# Exploring a nanobody interface with a winged helix protein

The target is a winged helix DNA-binding protein from Comamonadaceae.

Target sequence: MTDSRDPAFRHLIASQINAASSALRRSQALRLRREFDLSEVEWRTILLIEFMQPVRLRDVAAESAADKAQISRIVTALVKRGLIVRQEYASDARSAFLSLSTSGKDLAARLSQLAAQYEAELRTELGQAGAELLLRTLAVVRDKAMHSALAEERLGATARR

Starting nanobody, numbered sequentially along the chain: QVQLVESGGGLVQAGGSLRLSCAASGRTYIINIMGWFRQAPGKEREIVGAIHLIYDLRYYADSVRGRVTISRDYAQNTVYLQMNSLKPEDTAVYYCAAQDDYFSSAALGVERFDYWGQGTQVTVSS

Structure prediction before any mutation:
């Protein structure tokens, strides 16, 4: 029996992690918009391409939480802004690859500097020992959640047989 | 701080397959990126591929793209390199490497990796 008035229920670790994540994302999105005129999805798309380049649009979409049509529109807009280069091969247009332009690489470097500032501010608030403990315990939670997800996938597949 | 141990190397005929493993221990929660590198005799160490452990993103060098896959086992802190359609040119010592840099752009050069395994020999006979 689950009751929201139960003291143990009010202190659910998962609920606190989700609330903290939402707050961090909101504050970061507001600053990305103000300083860079970037949405969160645009910023994530730039980071995906930076890591995976040269990369096809379909592979960027597969690694993104956003749907393919949204990613396609974002990539098109970022190409128009001169941040992403689309390289097509004459023999196979479906082989088109994405990479960062020179301006895109400069932007990615500035975004890395912003990420470093956010990390430093958070570590100041937590202290060195607090940050260390948080990273260690978050890794435990993430690993347990991924293991549970794989187990649920197996149970779902078995039930459909 | 972080120890990396490779395994799974050996001798294989051209066209064959091998799966390399990299087991991480110690302060593994500080690791954001793990990479596979290789070094053939007389050549410089080169990247084969990498995985971003937080965002679950994968990178593969052009020379191996389509022939290798990186996967992970969350329960055992292990990353795998599945290599298929092996060629004599793939003969090298393969190294697992890791970096804890939160701030870098996605530069994957050898100099960006702070932790290294001892390497495992892969030999592909013709």

All structures and binding changes here come from computation, not measurement.

## 1. R27A and Y29R

In the nanobody's CDR1, R27 forms a salt bridge with target E132, while Y29 hydrogen-bonds to E132 and lies against L135 and R136. Does introducing R27A and Y29R damage binding?

It does; predicted binding suffers badly, and no reliable pose emerges. Alanine cannot form the salt bridge, and the new arginine may be repelled by target R136.

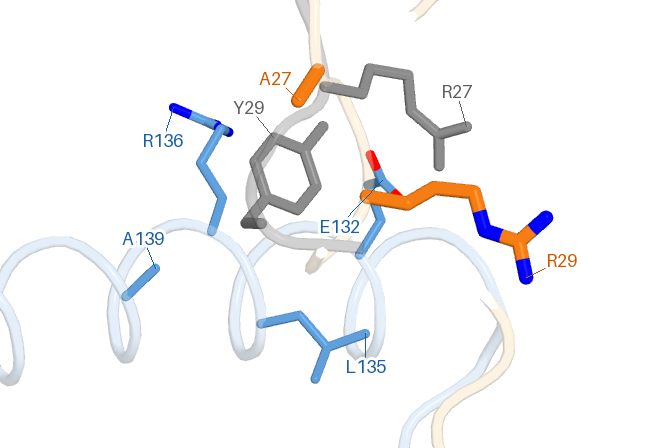
R27A and Y29R overlaid on the parent pose near target E132, L135 and R136, with old side chains gray, new ones orange and target residues blue. Only one of the repeated predictions is pictured each time, with dashes for its possible hydrogen bonds; a bond that most other predictions lack is treated as absent in the text.

## 2. R27Q and D56Y

Binder R27 pairs with target E132, and D56 in CDR2 only grazes target E63. Suppose someone swaps in R27Q and D56Y. Is that an upgrade?

No, a predicted downgrade. Y56 settles against target R142 and M146, but Q27 hardly reaches E132. The added packing seemingly fails to repay the lost charge pair.

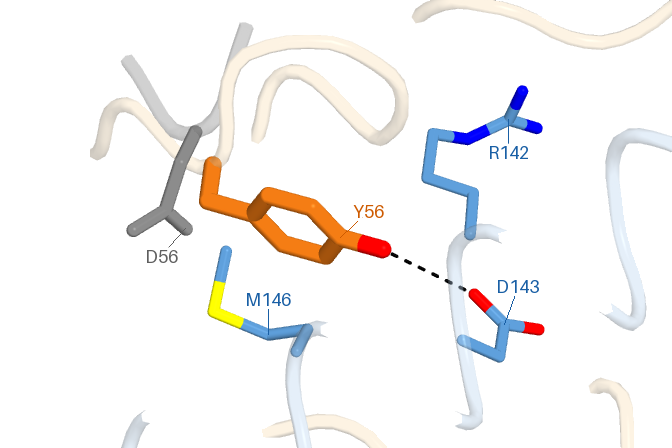
D56Y beside target R142, D143 and M146.

## 3. R27K and Y29H

Binder R27 and Y29 both engage target E132. Could R27K with Y29H strengthen binding?

No, the pair likely reduces it. H29 keeps the hydrogen bond and still meets target L135 and R136, but K27 scarcely contacts E132. Positive charge alone may be insufficient without arginine's reach and broad tip, though the smaller ring at 29 could also contribute.

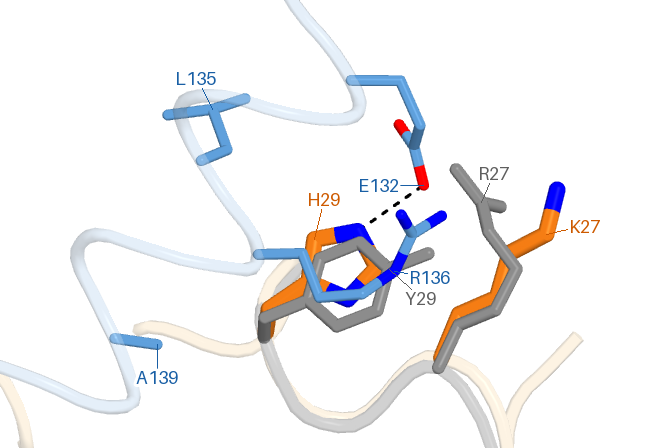
R27K and Y29H near target E132, L135 and R136.

## 4. Y29Q and Y102D

Binder Y29 rests on target E132, L135 and R136, whereas Y102 in CDR3 has no lasting contact. Is a colleague right that the Y29Q, Y102D mutant binds more poorly than the parent sequence?

Yes, far more poorly in the prediction, with no dependable pose. Losing the ring at 29 may cost packing, and the added negative charge may also matter.

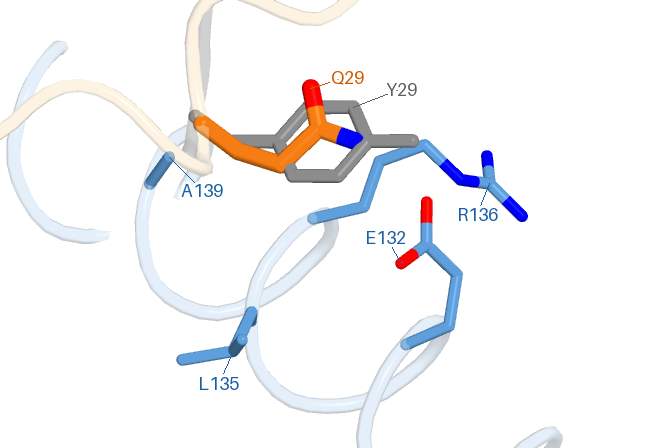
Y29Q superimposed on the parent pose near target E132, L135 and R136.

## 5. I33W and F103W

Binder I33 touches target F51. In CDR3, F103 lies against target A115, A116 and E119, and its backbone hydrogen-bonds to S112. Do I33W and F103W together enhance affinity, reduce it or leave it unchanged?

They sharply reduce predicted affinity, and the complex cannot be placed with confidence. One or both tryptophans may be too bulky.

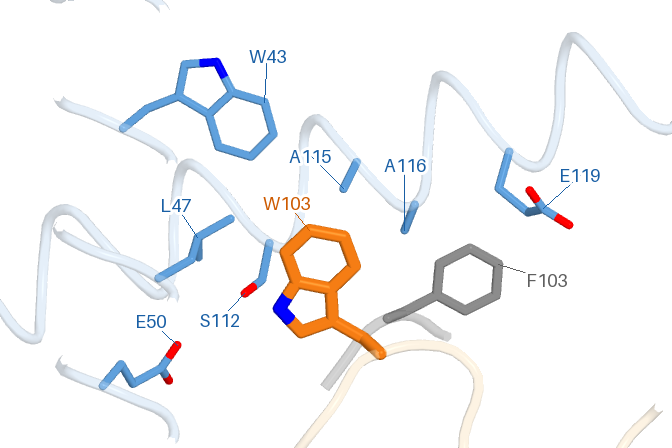
F103W among target W43, S112, A115, A116 and E119.

## 6. I54L and F103L

Binder I54 in CDR2 just brushes target R142, while F103 covers target A115, A116 and E119. Do I54L and F103L harm binding?

They don't; predicted binding holds steady, and the parent sequence is kept. L54 now leans on R142, while L103 only skims target S112 and A115. A gain at one site may offset a loss at the other.

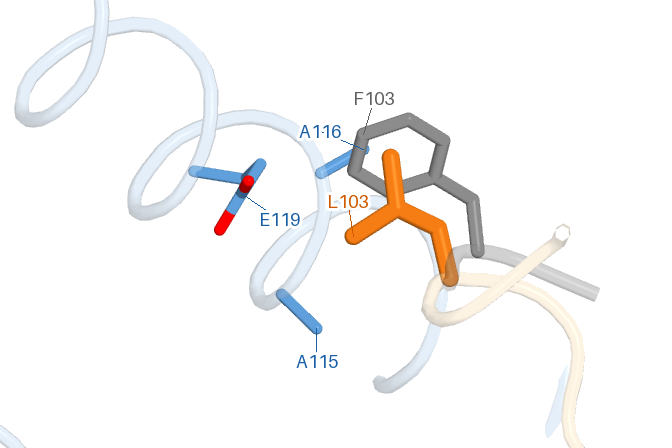
F103L near target A115, A116 and E119.

## 7. R58L and S105G

Binder R58 in CDR2 lightly touches target F51 and M52, and S105 in CDR3 hydrogen-bonds to target E50. Would swapping in R58L and S105G improve binding?

No, the prediction is more of a wash, so neither is adopted. L58 stays peripheral, and G105 loses the hydrogen bond. That bond may be dispensable, or the leucine may compensate.

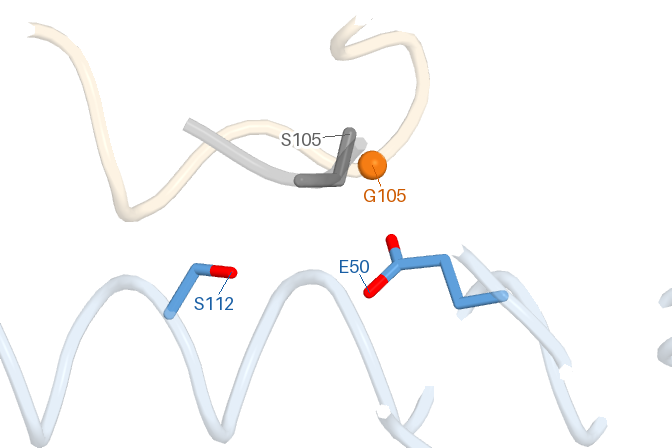
S105G beside target E50 and S112.

## 8. L57R and R58K

Binder L57 in CDR2 nestles against target L48, F51 and E63, with R58 at the fringe. Could L57R with R58K boost binding?

No, binding likely falls steeply, and no trustworthy pose is found. Despite the nearby E63, position 57 faces a largely hydrophobic patch, where burying a charge is probably costly.

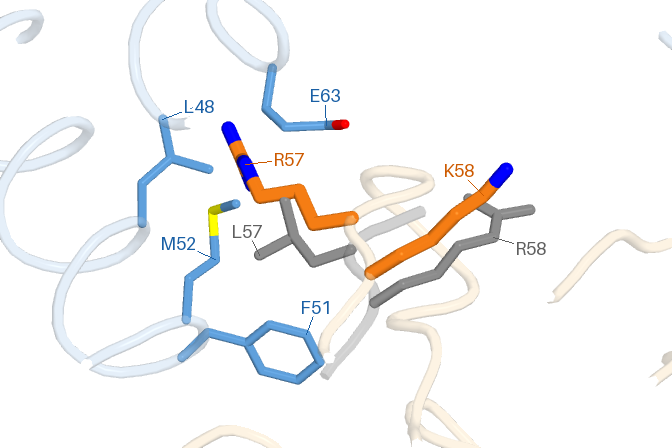
L57R and R58K near target L48, F51, M52 and E63.

## 9. F103M and S104E

Binder F103 both packs against the target and bonds through its backbone to target S112, which binder S104 merely grazes. Is it true that the F103M, S104E mutant binds more weakly than the parent sequence?

Yes, it is predicted to. M103 retains only the contact with target A116, and E104 gains nothing. A flexible methionine may cover this flat helical surface less well than a ring, and the glutamate finds no partner.

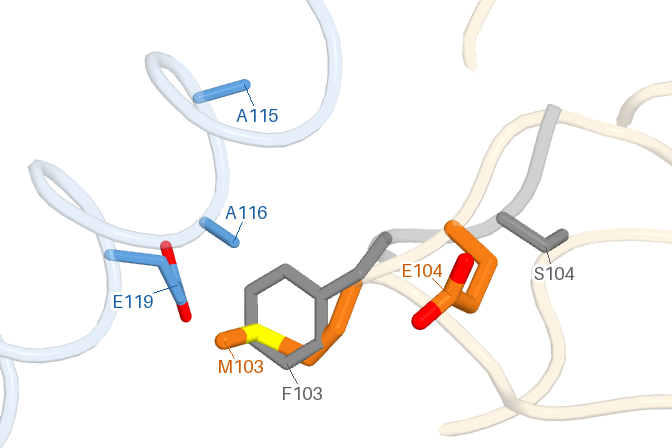
F103M and S104E near target A115, A116 and E119.

## 10. L57W and S104L

Binder L57 contacts target L48, F51 and E63, while S104 hardly meets target S112. How should L57W with S104L be classed: enhancing, reducing or neutral?

Affinity-enhancing, by prediction, and this mutant becomes the parent sequence. W57 keeps the leucine's contacts and extends to target R44 and L47. L104 rests on target A115, and the backbone of binder R58 gains a hydrogen bond to E63. Both larger side chains plausibly bury more nonpolar surface, though their contributions cannot be separated.

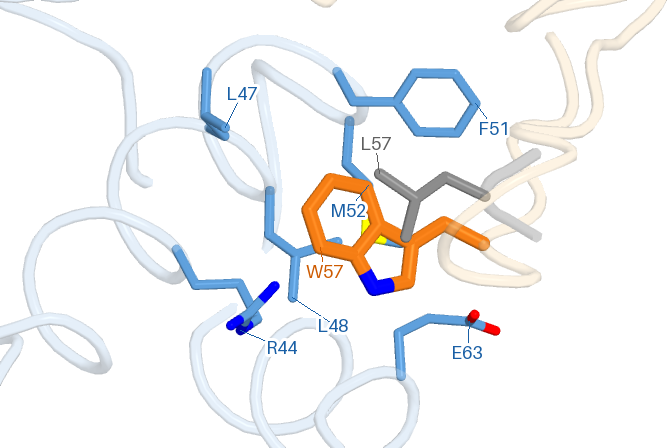
L57W among target R44, L47, L48, F51 and E63.

## 11. Y29Q and I33V

In the new parent sequence, Y29 hydrogen-bonds to target E132 and lies along L135 and R136, while binder I33 meets target F51. Do Y29Q and I33V damage binding?

They do; modelled binding declines. Q29 still touches L135 and R136 but loses the hydrogen bond, and V33 remains on F51. The missing bond is a plausible cause, although valine also offers less surface.

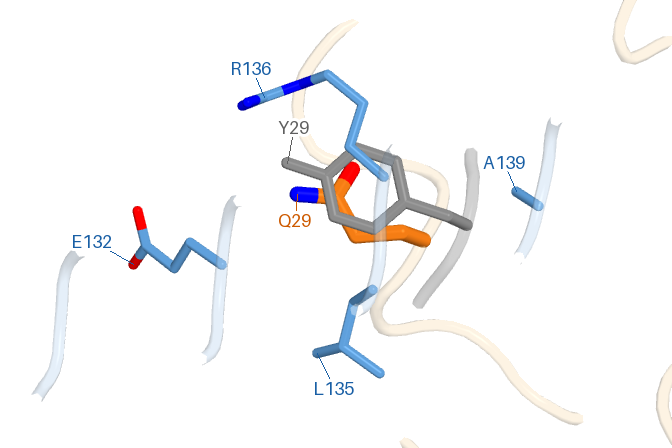
Y29Q near target E132, L135 and R136.

## 12. R27K and A50Y

Binder R27 holds its salt bridge to target E132, and A50 in CDR2 sits against target F51. Suppose R27K and A50Y go in. Is that a step up?

No, a large predicted step down. Y50 contacts F51 and hydrogen-bonds to its backbone, but the salt bridge disappears. So do the binder's hydrogen bonds from Y29 to E132 and R58 to E63, and W57's contact with target R44. The tyrosine may wedge the surfaces apart, compounding the loss at 27.

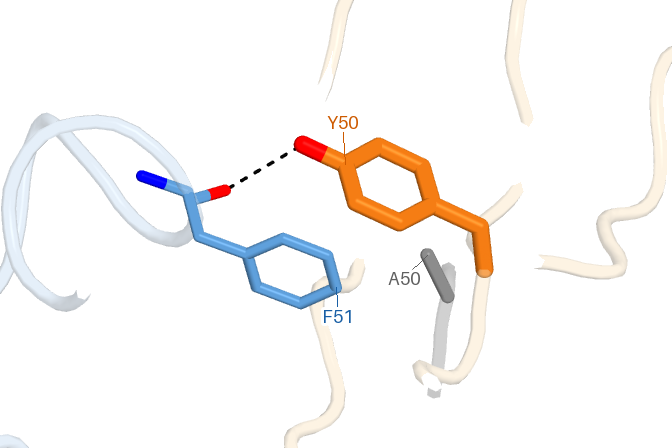
A50Y beside target F51.

## 13. A50M and A107N

Binder A50 touches target F51, and A107 in CDR3 lies at the edge of target E50. Could A50M with A107N tighten binding?

No, it likely weakens. M50 still meets F51, but N107 has no stable contact. Binder L104 also leaves target A115, and binder L108 leaves F51, suggesting that one or both larger residues displace CDR3.

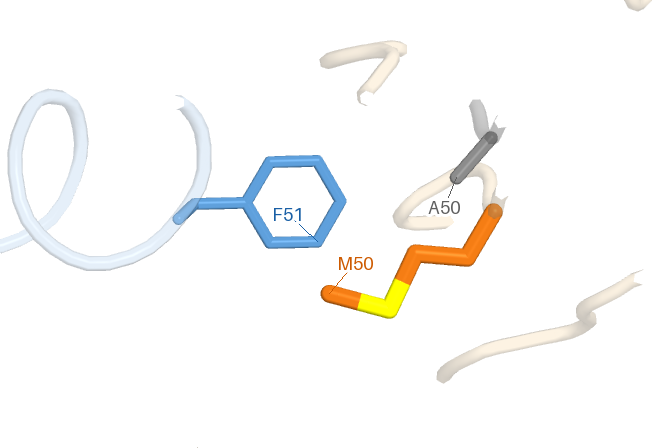
A50M beside target F51.

## 14. R58L and Y102S

Binder R58 hydrogen-bonds through its backbone to target E63, and Y102 has no persistent target contact. A colleague expects R58L with Y102S to bind more poorly than the parent sequence. Is that so?

No, it is predicted to bind more strongly, and it becomes the parent sequence. L58 preserves the backbone bond, and S102 also stays clear of the target, so the contacts do not explain the gain. R58L was neutral alongside S105G in an earlier parent, which leaves the credit unresolved.

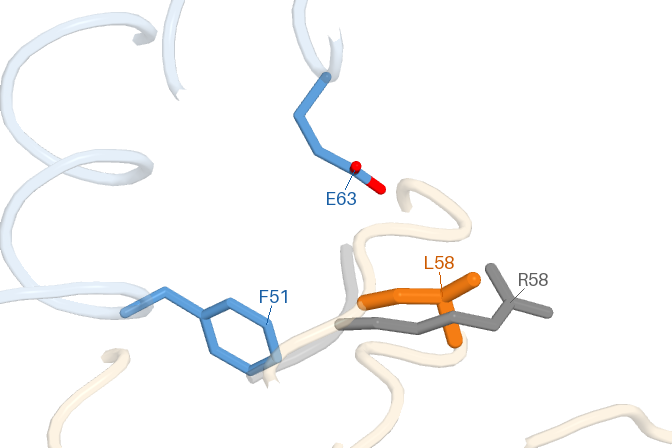
R58L near target F51 and E63.

## 15. L58N and S105D

Binder L58 bonds through its backbone to target E63, while S105 now only brushes target E50 and S112. Do L58N and S105D raise affinity, lower it or leave it level?

They lower predicted affinity greatly, leaving no convincing pose. Aspartate beside E50 could bring like charges together, though asparagine might also unsettle CDR2.

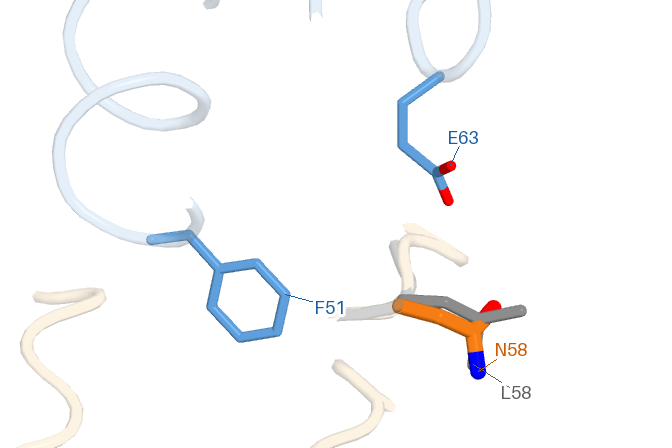
L58N overlaid on the parent pose near target F51 and E63.

## 16. I33T and E111G

Binder I33 rests on target F51, and E111 in CDR3 makes no sustained contact. Do I33T and E111G hurt binding?

They do; predicted binding suffers heavily. T33 still touches F51, and binder F103 picks up target A115. However, binder A50 loses F51, W57 loses target R44, and L58 loses its bond to E63. A polar threonine may disturb the hydrophobic cluster, or glycine may loosen CDR3.

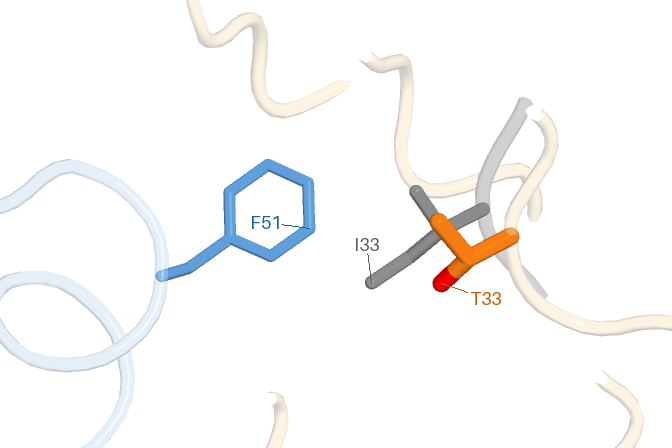
I33T beside target F51.

## What does this target want from a binder?

The best design is mutant 14, which carries L57W, R58L, Y102S and S104L. It is predicted to bind better than the starting nanobody, with a confidently modelled interface.

Final sequence: QVQLVESGGGLVQAGGSLRLSCAASGRTYIINIMGWFRQAPGKEREIVGAIHLIYDWLYYADSVRGRVTISRDYAQNTVYLQMNSLKPEDTAVYYCAAQDDSFLSAALGVERFDYWGQGTQVTVSS

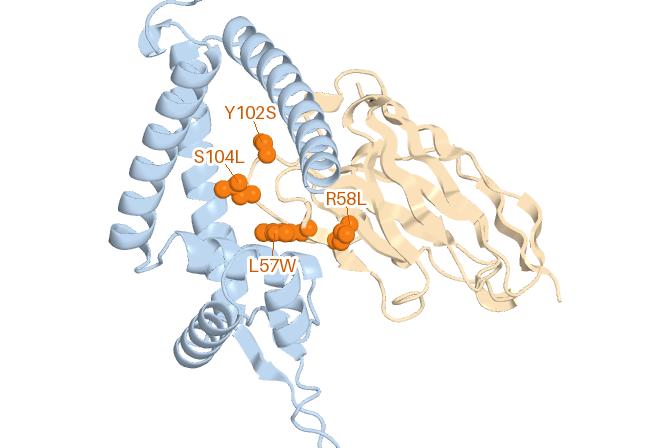
The final complex, with the target pale blue, the binder pale orange and side chains that differ from the start as orange spheres.

The predictions favor a snug hydrophobic and aromatic cluster around target F51, built from binder I33, A50, H52, W57, Y59, A106 and L108. Position 57 suits a large aromatic that also spans target R44, L47 and L48, whereas 50 appears best kept small and 33 as isoleucine.

In CDR1, they favor arginine at 27 and tyrosine at 29, both holding target E132. In CDR3, they favor nonpolar side chains: F103 on target S112 and A116, and L104 on target W43 and A115. Backbone hydrogen bonds from binder L58, F103 and A106 to target E63, S112 and E50, respectively, suggest that loop shape matters too.

The predictions argue against losing the salt bridge at 27, crowding 33 or 50, charging 57, or placing acidic residues at 104 or 105. Every mutant pairs two substitutions, so these preferences for individual positions remain inferences.